Researcher: The target is the ribonuclease P protein component.

Target sequence: MQRRLRLTNRRDFQTVYRWGKSAANSQFVVYYRRNPNTERFRLGISASKKLGNAVVRNRLRRQIKEIVRLHVDQIQPQHDVIIIARKPSTAQDYWQMEKSLLHVLKRAGLLAGRR

Starting minibinder sequence: NSEEERREYINLLIQALVSAAIKNNVEISEELLDHRADAAVSIKGIRRLYRKVRKKMSRRARRRLRRKFRRLMRKLRRAQ

The predicted pose of the binder on its target:
């Protein structure tokens, strides 16, 4: 995931949690907030210690980043977006995870049409 | 409909708890964030989350949260 597309500091995460909106499915929660100061979007990922050890959590983060990277042109610009992995996501393979992520992003109204 | 109204009041209750936690430097649990997005949260669950958040707050902050929490809880109960 490109550095300019990352939401990295604690204050920005807290702003999205406090003032943003949310949507969920069985595998993920997405928090999002409009941010007119970014050309595209900024992505934060939260994978709790309750999901498993560092190997499990790092796999989830890597797969979420890759899925988002491959769909970057489909994601609504000018937003801060935080994806929180729920426990059922730990049992998903890549393709199941991709389908689930796209589903929750669509539910949040964060998917734009191609072109 | 009353189900959508109920979900909105639940969301407002959870949002009030998240906001209070941030404002008072109380750690935000994943349970709280997960429940904000989940429409299946029960009234007993909301009260439990409320107690966890306020436990680490000052007396003045607790009073402010209690007033807001009670107001929203009354609206939620009337929406059922």
């Amino acid at each position: 995931m490109q550095r300019r597309l990352r939401l990295t500091n604690r204050r920005d995460f807290q702003t999205v949690y406090r003032w943003g909106k949310s949507a969920a499915n069985s595998q993920f929660v997405v928090y999002y907030r409009r941010n007119p100061n970014t050309e595209r979007f900024r992505l934060g990922i939260s994978a709790s210690k309750k999901l498993g050890n560092a190997v499990v959590r790092n796999r989830l983060r890597r797969q979420i980043k890759e899925i988002v990277r491959l769909h970057v042109d489909q994601i609504q610009p000018q937003h801060d977006v935080i994806i929180i992995a729920r426990k059922p996501s730990t049992a998903q393979d890549y393709w199941q995870m991709e389908k689930s992520l796209l589903h929750v992003l669509k539910r949040a109204g964060l998917l734009a049409g191609r072109r | 409909n009353s189900e959508e109204e109920r979900r909105e009041y639940i969301n407002l209750l959870i949002q009030a708890l998240v906001s209070a936690a941030i404002k008072n430097n109380v750690e935000i649990s994943e349970e709280l964030l997960d429940h904000r997005a989940d429409a299946a949260v029960s009234i007993k669950g909301i009260r439990r989350l409320y107690r966890k958040v306020r436990k680490k707050m000052s007396r003045r902050a607790r009073r402010r949260l209690r007033r807001k929490f009670r107001r929203l809880m009354r609206k939620l109960r009337r929406a059922q």

Modeller: All structures and outcomes here are computed, from predictions judged at the binding interface, rather than measured.

Researcher: How does swapping the binder's H to A at position 35 and V to Q at position 41 alter recognition? Neither residue touches the target steadily.

Modeller: Predicted recognition worsens, so the starting design stays. The variant cannot be placed reliably on the target, and the contacts don't explain why.

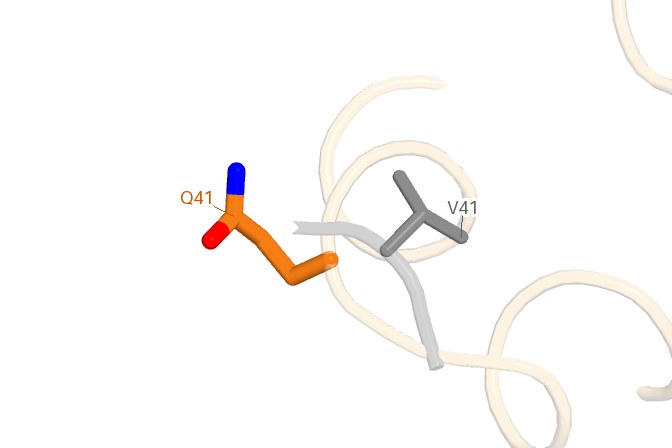
V to Q at position 41, overlaid on the earlier pose, with the old side chain gray, the new one orange, and no target residue (otherwise blue) near enough to draw. Here and below, any dashes link polar atoms that lie close in one sampled model; some don't hold up in repeat predictions, and the text doesn't count them.

Researcher: What is expected from E to Y at position 30 with D to E at position 38? Binder E30 hydrogen-bonds to target S48, including its backbone, and D38 grazes target R86.

Modeller: Probably diminished binding, with no clear predicted placement. A bulky ring may not replace the carboxylate's hydrogen bonds, though either swap could be responsible.

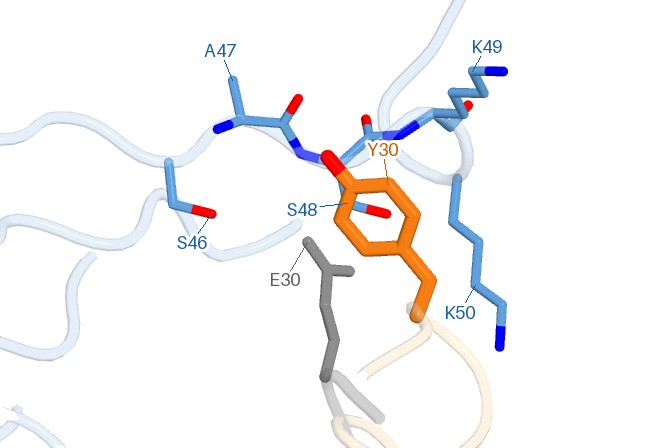
E to Y at position 30, overlaid on the earlier pose, near target S46, S48 and K50.

Researcher: Does binding survive N to Q at position 11, E to D at position 30 and V to Q at position 41? Of these, only E30 has a steady partner, target S48.

Modeller: Yes, and it is predicted to improve, so all three carry forward. Binder D30 hydrogen-bonds to target S46 and the S48 backbone and rests against I84, suggesting that the shorter acid fits this spot better. Binder Q11 also bonds to the target's G20 backbone, so credit may be shared. Binder Q41 has no steady partner.

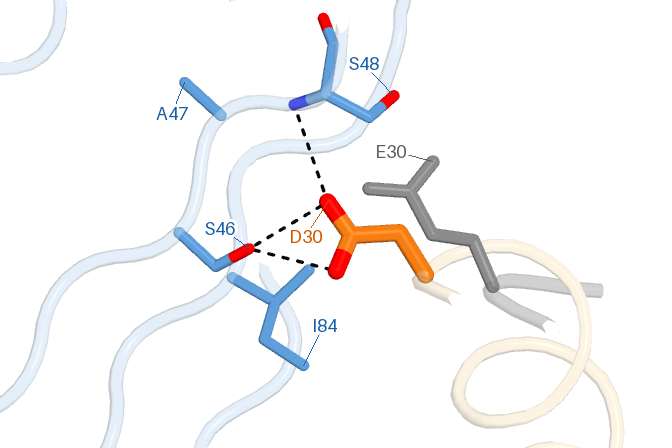
E to D at position 30, with target S46, S48 and I84.

Researcher: What is the net effect of V to T at position 18, L to F at position 33 and A to E at position 37? On the target, position 18 touches Y17 and R18, position 33 touches Y17, Y31 and I84, and position 37 touches V29 and Y31.

Modeller: A large predicted loss in binding, with no dependable placement. Added polarity, bulk and charge may suit this mostly hydrophobic patch poorly, but their effects can't be separated.

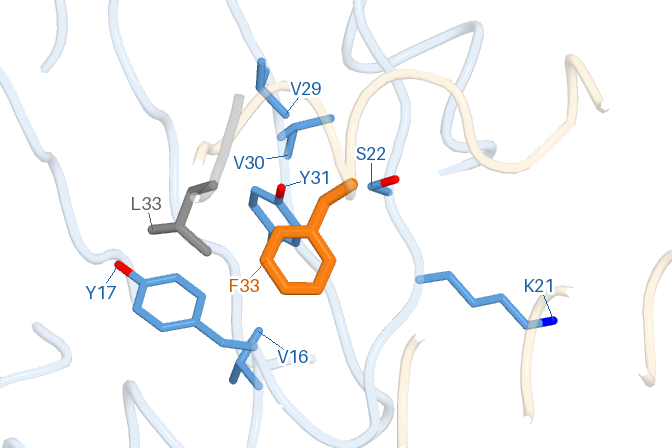
L to F at position 33, overlaid on the earlier pose, near target Y17, V29 and Y31.

Researcher: How does recognition respond to V to A at position 18 and I to A at position 28? Both residues lean on target Y17, from the binder's first helix and the following loop.

Modeller: Predicted recognition worsens sharply, and the binder's position becomes uncertain. Trimming both side chains probably removes hydrophobic cover from that tyrosine.

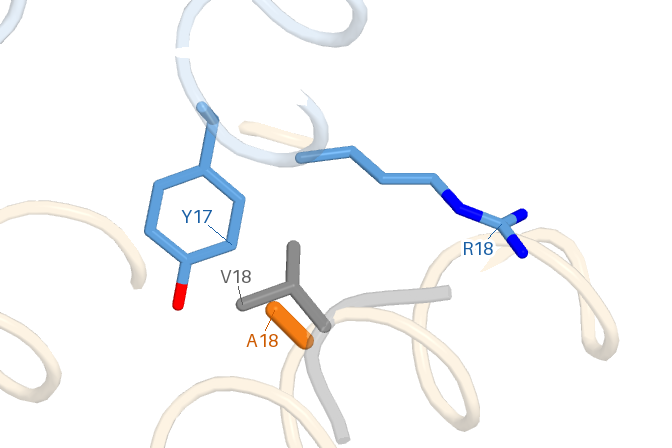
V to A at position 18, with target Y17 and R18.

Researcher: What should follow from Q to F at position 15 and Q to V at position 41? Binder Q15 lies against target W19, while Q41 has no regular contact.

Modeller: Much weaker binding is expected, and no trustworthy complex emerges. Both swaps replace a polar amide with a hydrophobic group, but the contacts don't reveal which matters.

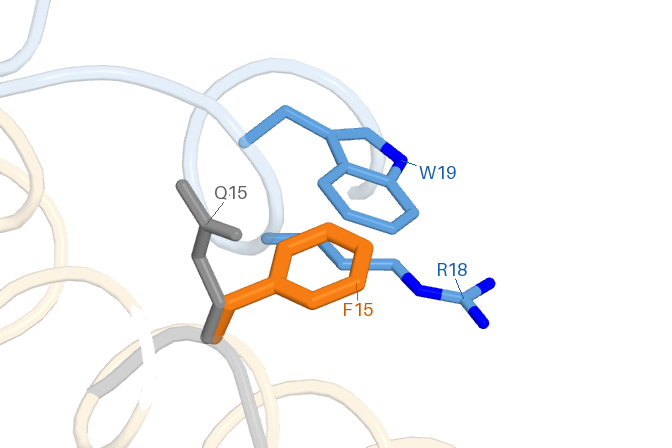
Q to F at position 15, overlaid on the earlier pose, near target R18 and W19.

Researcher: Does binding stay intact with K to V at position 23 and D to L at position 30? Binder K23 sits near the similarly charged target R18, and D30 bonds to target S46 and S48.

Modeller: No, it is predicted to weaken, with the placement in doubt. Leucine's side chain cannot hydrogen-bond, which may outweigh any relief from charge repulsion.

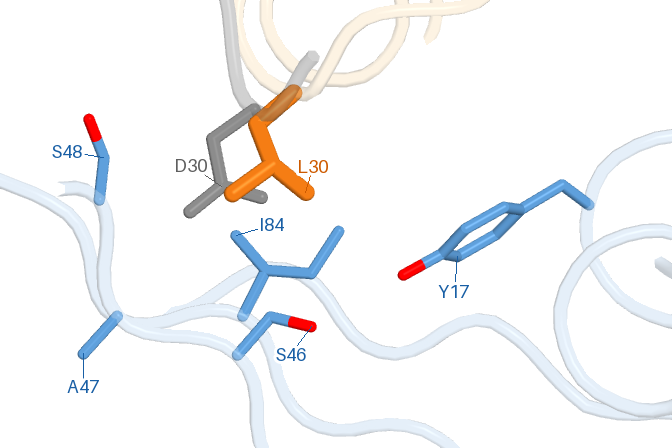
D to L at position 30, with target S46, S48 and I84.

Researcher: What is the net result of D to V at position 34 and A to K at position 40, in the second helix? Binder D34 forms a salt bridge with target R86, and A40 has no steady contact.

Modeller: A predicted gain in binding, making this the best design so far. Binder V34 nestles against target V29 and R86, while K40 finds no partner. Nonpolar contact may serve better here than the salt bridge, though neither swap is isolated. Binder Q11 loses its hydrogen bond, and Q15 trades target W19 for the R18 backbone.

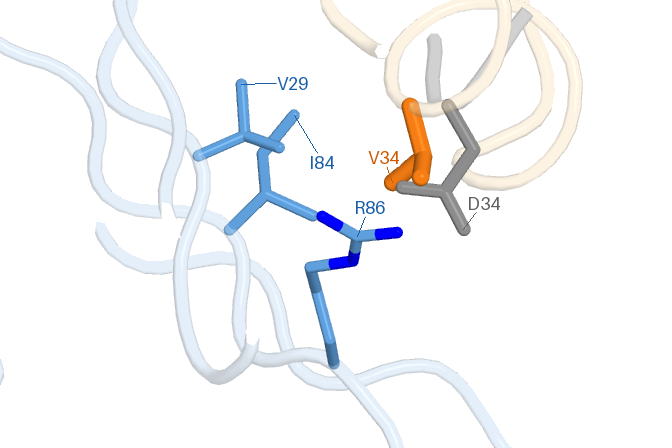
D to V at position 34, with target V29, I84 and R86.

Researcher: How is recognition altered by Q to F at position 15, I to V at position 22 and E to D at position 27? Binder Q15 bonds to the target's R18 backbone, I22 touches target Q14 and R18, and E27 skims target R10.

Modeller: Predicted recognition is far worse, with no settled arrangement. Phenylalanine at position 15 again accompanies a large loss, perhaps because that site favors a polar group, but it never appears alone.

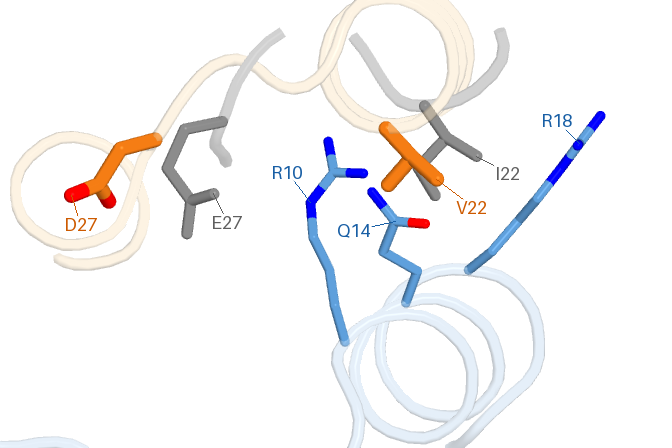
I to V at position 22 and E to D at position 27, overlaid on the earlier pose, near target R10, Q14 and R18.

Researcher: What is expected from V to L at position 18 alone? The valine now only brushes target Y17 and R18.

Modeller: Improved binding is predicted, and the swap is kept. Leucine touches the same pair just as lightly, so its contacts don't explain the gain. Binder K23 is no longer close to target R18, possibly easing repulsion, although Q15 loses its hydrogen bond.

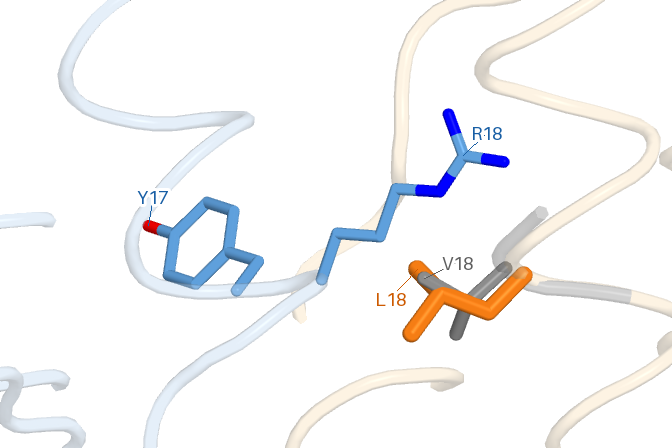
V to L at position 18, with target Y17 and R18.

Researcher: Does binding survive L to W at position 33 intact? The leucine sits among target Y17, Y31 and I84.

Modeller: No, predicted binding weakens. Tryptophan keeps both tyrosines but meets target R18 in place of I84. Binder D30 also loses target I84, and V34 shifts from target R86 to I84, suggesting that the large ring displaces its neighbours.

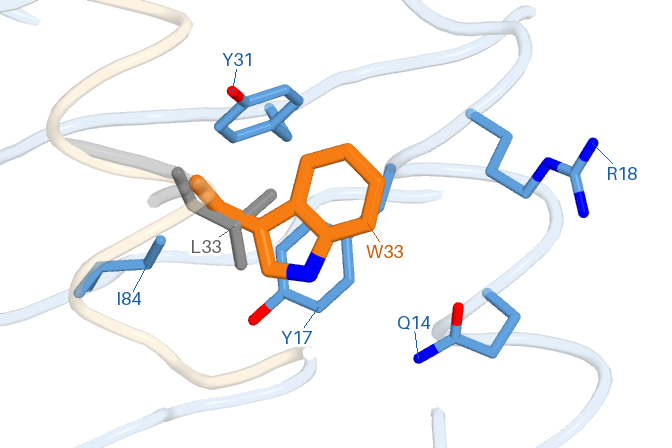
L to W at position 33, with target Y17, R18, Y31 and I84.

Researcher: What is the net effect of L to V at position 18, V to D at position 34 and S to R at position 58? Binder L18 grazes target Y17 and R18, V34 contacts target V29 and R86, and the binder's loop residue S58 has no steady partner.

Modeller: A large loss in predicted binding, without a reliable placement. Two swaps undo changes from earlier gains, a plausible cause, though the new arginine may contribute.

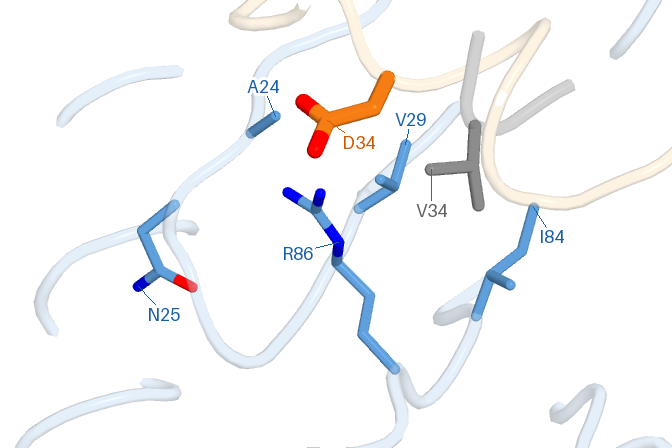
V to D at position 34, overlaid on the earlier pose, near target V29, I84 and R86.

Researcher: How do I to L at position 28 and D to A at position 38 affect recognition? Binder I28 lightly touches target Q14 and Y17, and D38 now forms a salt bridge with target R86.

Modeller: Predicted recognition worsens greatly. Binder L28 rests on target Y17, but A38 has no lasting contact, so the missing salt bridge seems the likelier cause.

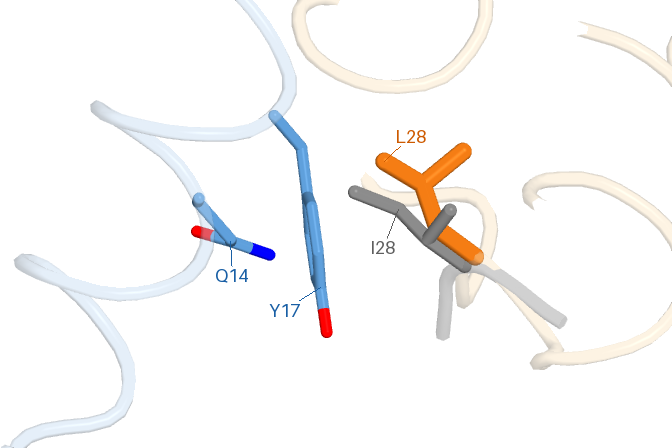
I to L at position 28, with target Q14 and Y17.

Researcher: What outcome is expected for I to V at position 22 and V to N at position 34? Binder I22 lies against target R18, and V34 against target V29 and R86.

Modeller: Probably much diminished binding, with no convincing modelled complex. One side chain shrinks and the other turns polar, so nonpolar contact may suffer on both helices.

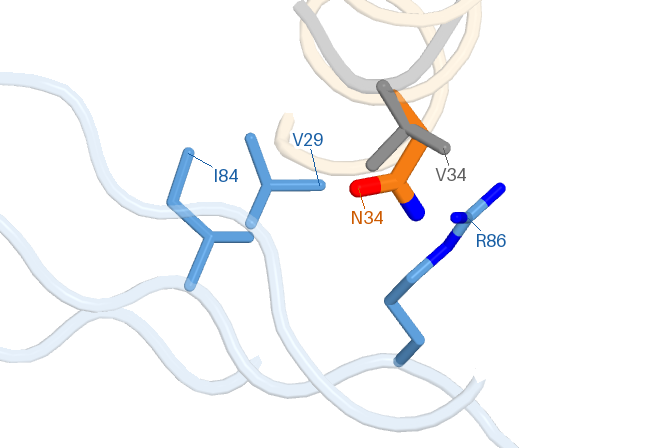
V to N at position 34, with target V29, I84 and R86.

Researcher: Does binding withstand R to G at position 36 and I to G at position 43? Binder R36 hydrogen-bonds to the target's Y17 backbone, while I43, in a binder loop, makes no steady contact.

Modeller: Yes, and it is predicted to improve, so both swaps join the best design so far. Binder G36 only skims target Y31, but the first helix gains contacts: Q15 with target W19, L18 with target Y31, and a hydrogen bond from S19 to target R18. Removing the long arginine may let that helix settle closer, though position 43 could also matter.

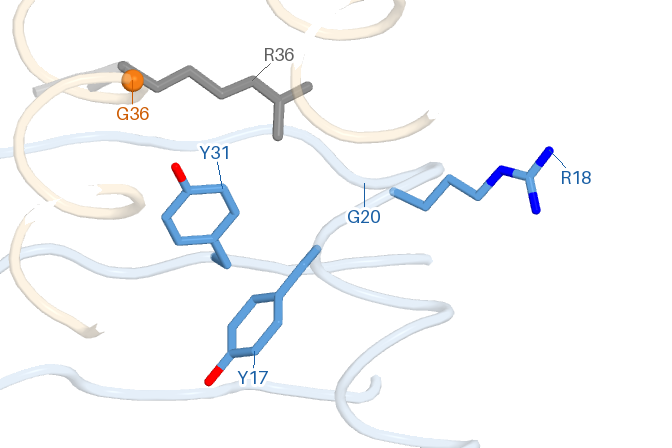
R to G at position 36, with target Y17, R18, G20 and Y31.

Researcher: What is the overall effect of E to D at position 31 and L to I at position 33? Binder E31 forms a salt bridge with target K50, and L33 touches target Y17, Y31 and I84.

Modeller: A large net loss in predicted binding. Isoleucine keeps leucine's partners, whereas binder D31 loses target K50. The shorter acid probably cannot reach, although isoleucine's branching might also disturb the helix.

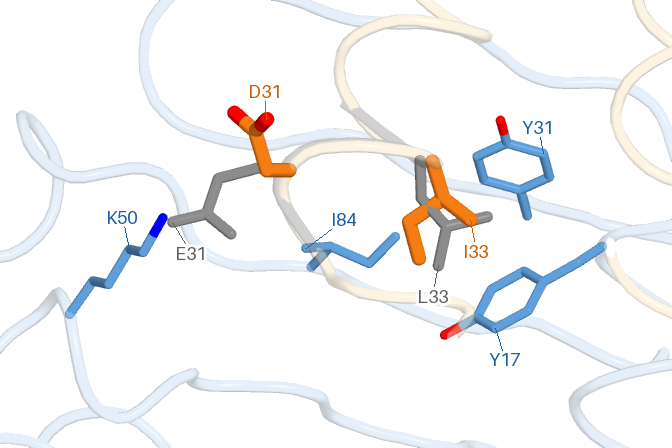
L to I at position 33 and E to D at position 31, with target Y17, Y31, K50 and I84.

Researcher: How does recognition change with D to N at position 30, L to M at position 33 and A to G at position 37? Binder D30 bonds to target S46 and S48, L33 meets target Y17, Y31 and I84, and A37 meets target V29 and Y31.

Modeller: Predicted recognition becomes far worse, and the binder has no clear position. Lost charge, a more flexible side chain or a missing methyl group could each contribute.

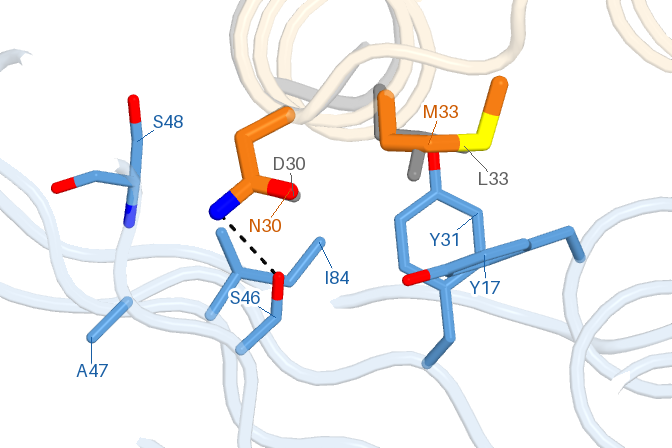
D to N at position 30 and L to M at position 33, with target Y17, Y31, S46, S48 and I84.

Researcher: What is expected from L to A at position 33 alone, given leucine's contacts with target Y17, Y31 and I84?

Modeller: Predicted binding is about unchanged, and leucine stays. Alanine loses target I84 but keeps both tyrosines and the hydrogen bond from its own backbone to target Y31. Binder V34 picks up target I84, which may compensate.

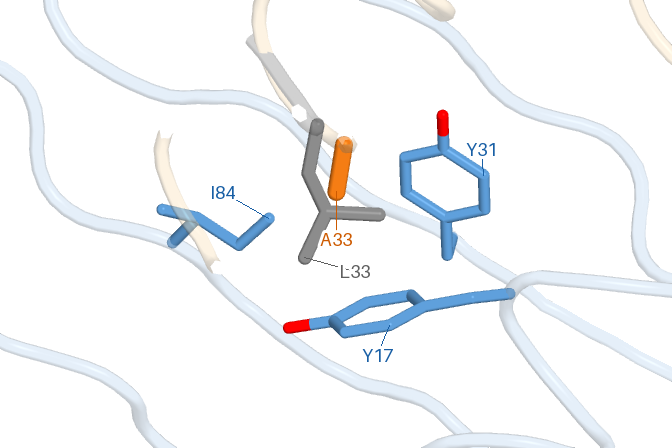
L to A at position 33, with target Y17, Y31 and I84.

Researcher: Does binding survive D to G at position 38 intact? The aspartate pairs with target R86.

Modeller: No, it is predicted to weaken greatly. Glycine makes no steady contact, binder L18 loses target Y31, and Q41 loses the contacts it has by now with target A23 and A24. Glycine may loosen the helix, but the design with alanine here also fares far worse, pointing to the lost salt bridge.

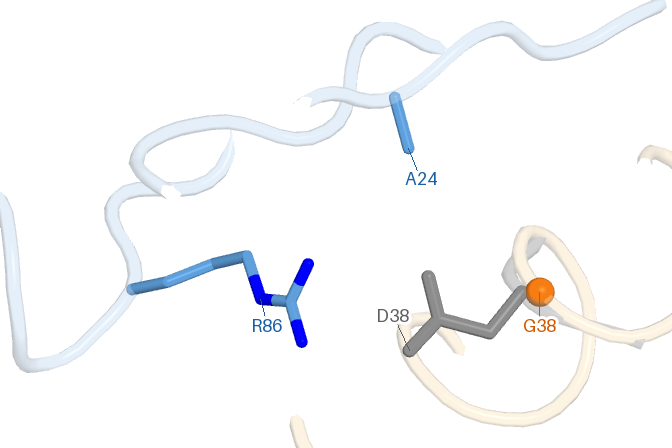
D to G at position 38, with target A24 and R86.

Researcher: Which design is best overall?

Modeller: The one that introduces glycine at positions 36 and 43, and also carries Q11, L18, D30, V34, K40 and Q41. Its interface is confidently modelled, and its predicted binding is far better than the starting design's.

Final sequence: NSEEERREYIQLLIQALLSAAIKNNVEISDELLVHGADAKQSGKGIRRLYRKVRKKMSRRARRRLRRKFRRLMRKLRRAQ

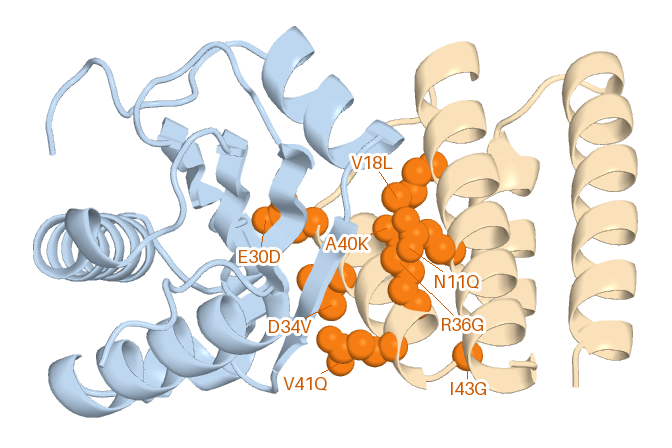
The whole final complex, with the target pale blue, the binder pale orange, and side chains that differ from the start as orange spheres.

Researcher: What does this target want from a binder?

Modeller: The predictions favor well-placed acids on the binder's second helix. The clearest case is D38, opposite target R86. Designs with combined swaps also support a short D30 for target S46 and S48, and a longer E31 for target K50.

Between them, modest nonpolar side chains at binder positions 33, 34 and 37 cover target Y17, V29, Y31 and I84, with leucine or alanine serving about equally at 33. Leucine is favored over valine at 18. Binder I22 and I28 add nonpolar contact around target Q14, Y17 and R18, while the polar binder residues Q15, S19 and Q41 meet target W19, R18 and A24 respectively. A small residue at 36 may give the first helix room.

The predictions argue against tryptophan at 33 and against removing the acid at 38. Less certainly, because these swaps come with others, they disfavor phenylalanine at 15, an uncharged residue at 30, a shorter acid at 31, polar groups at 34 or 37, and trimming the isoleucines at 22 and 28.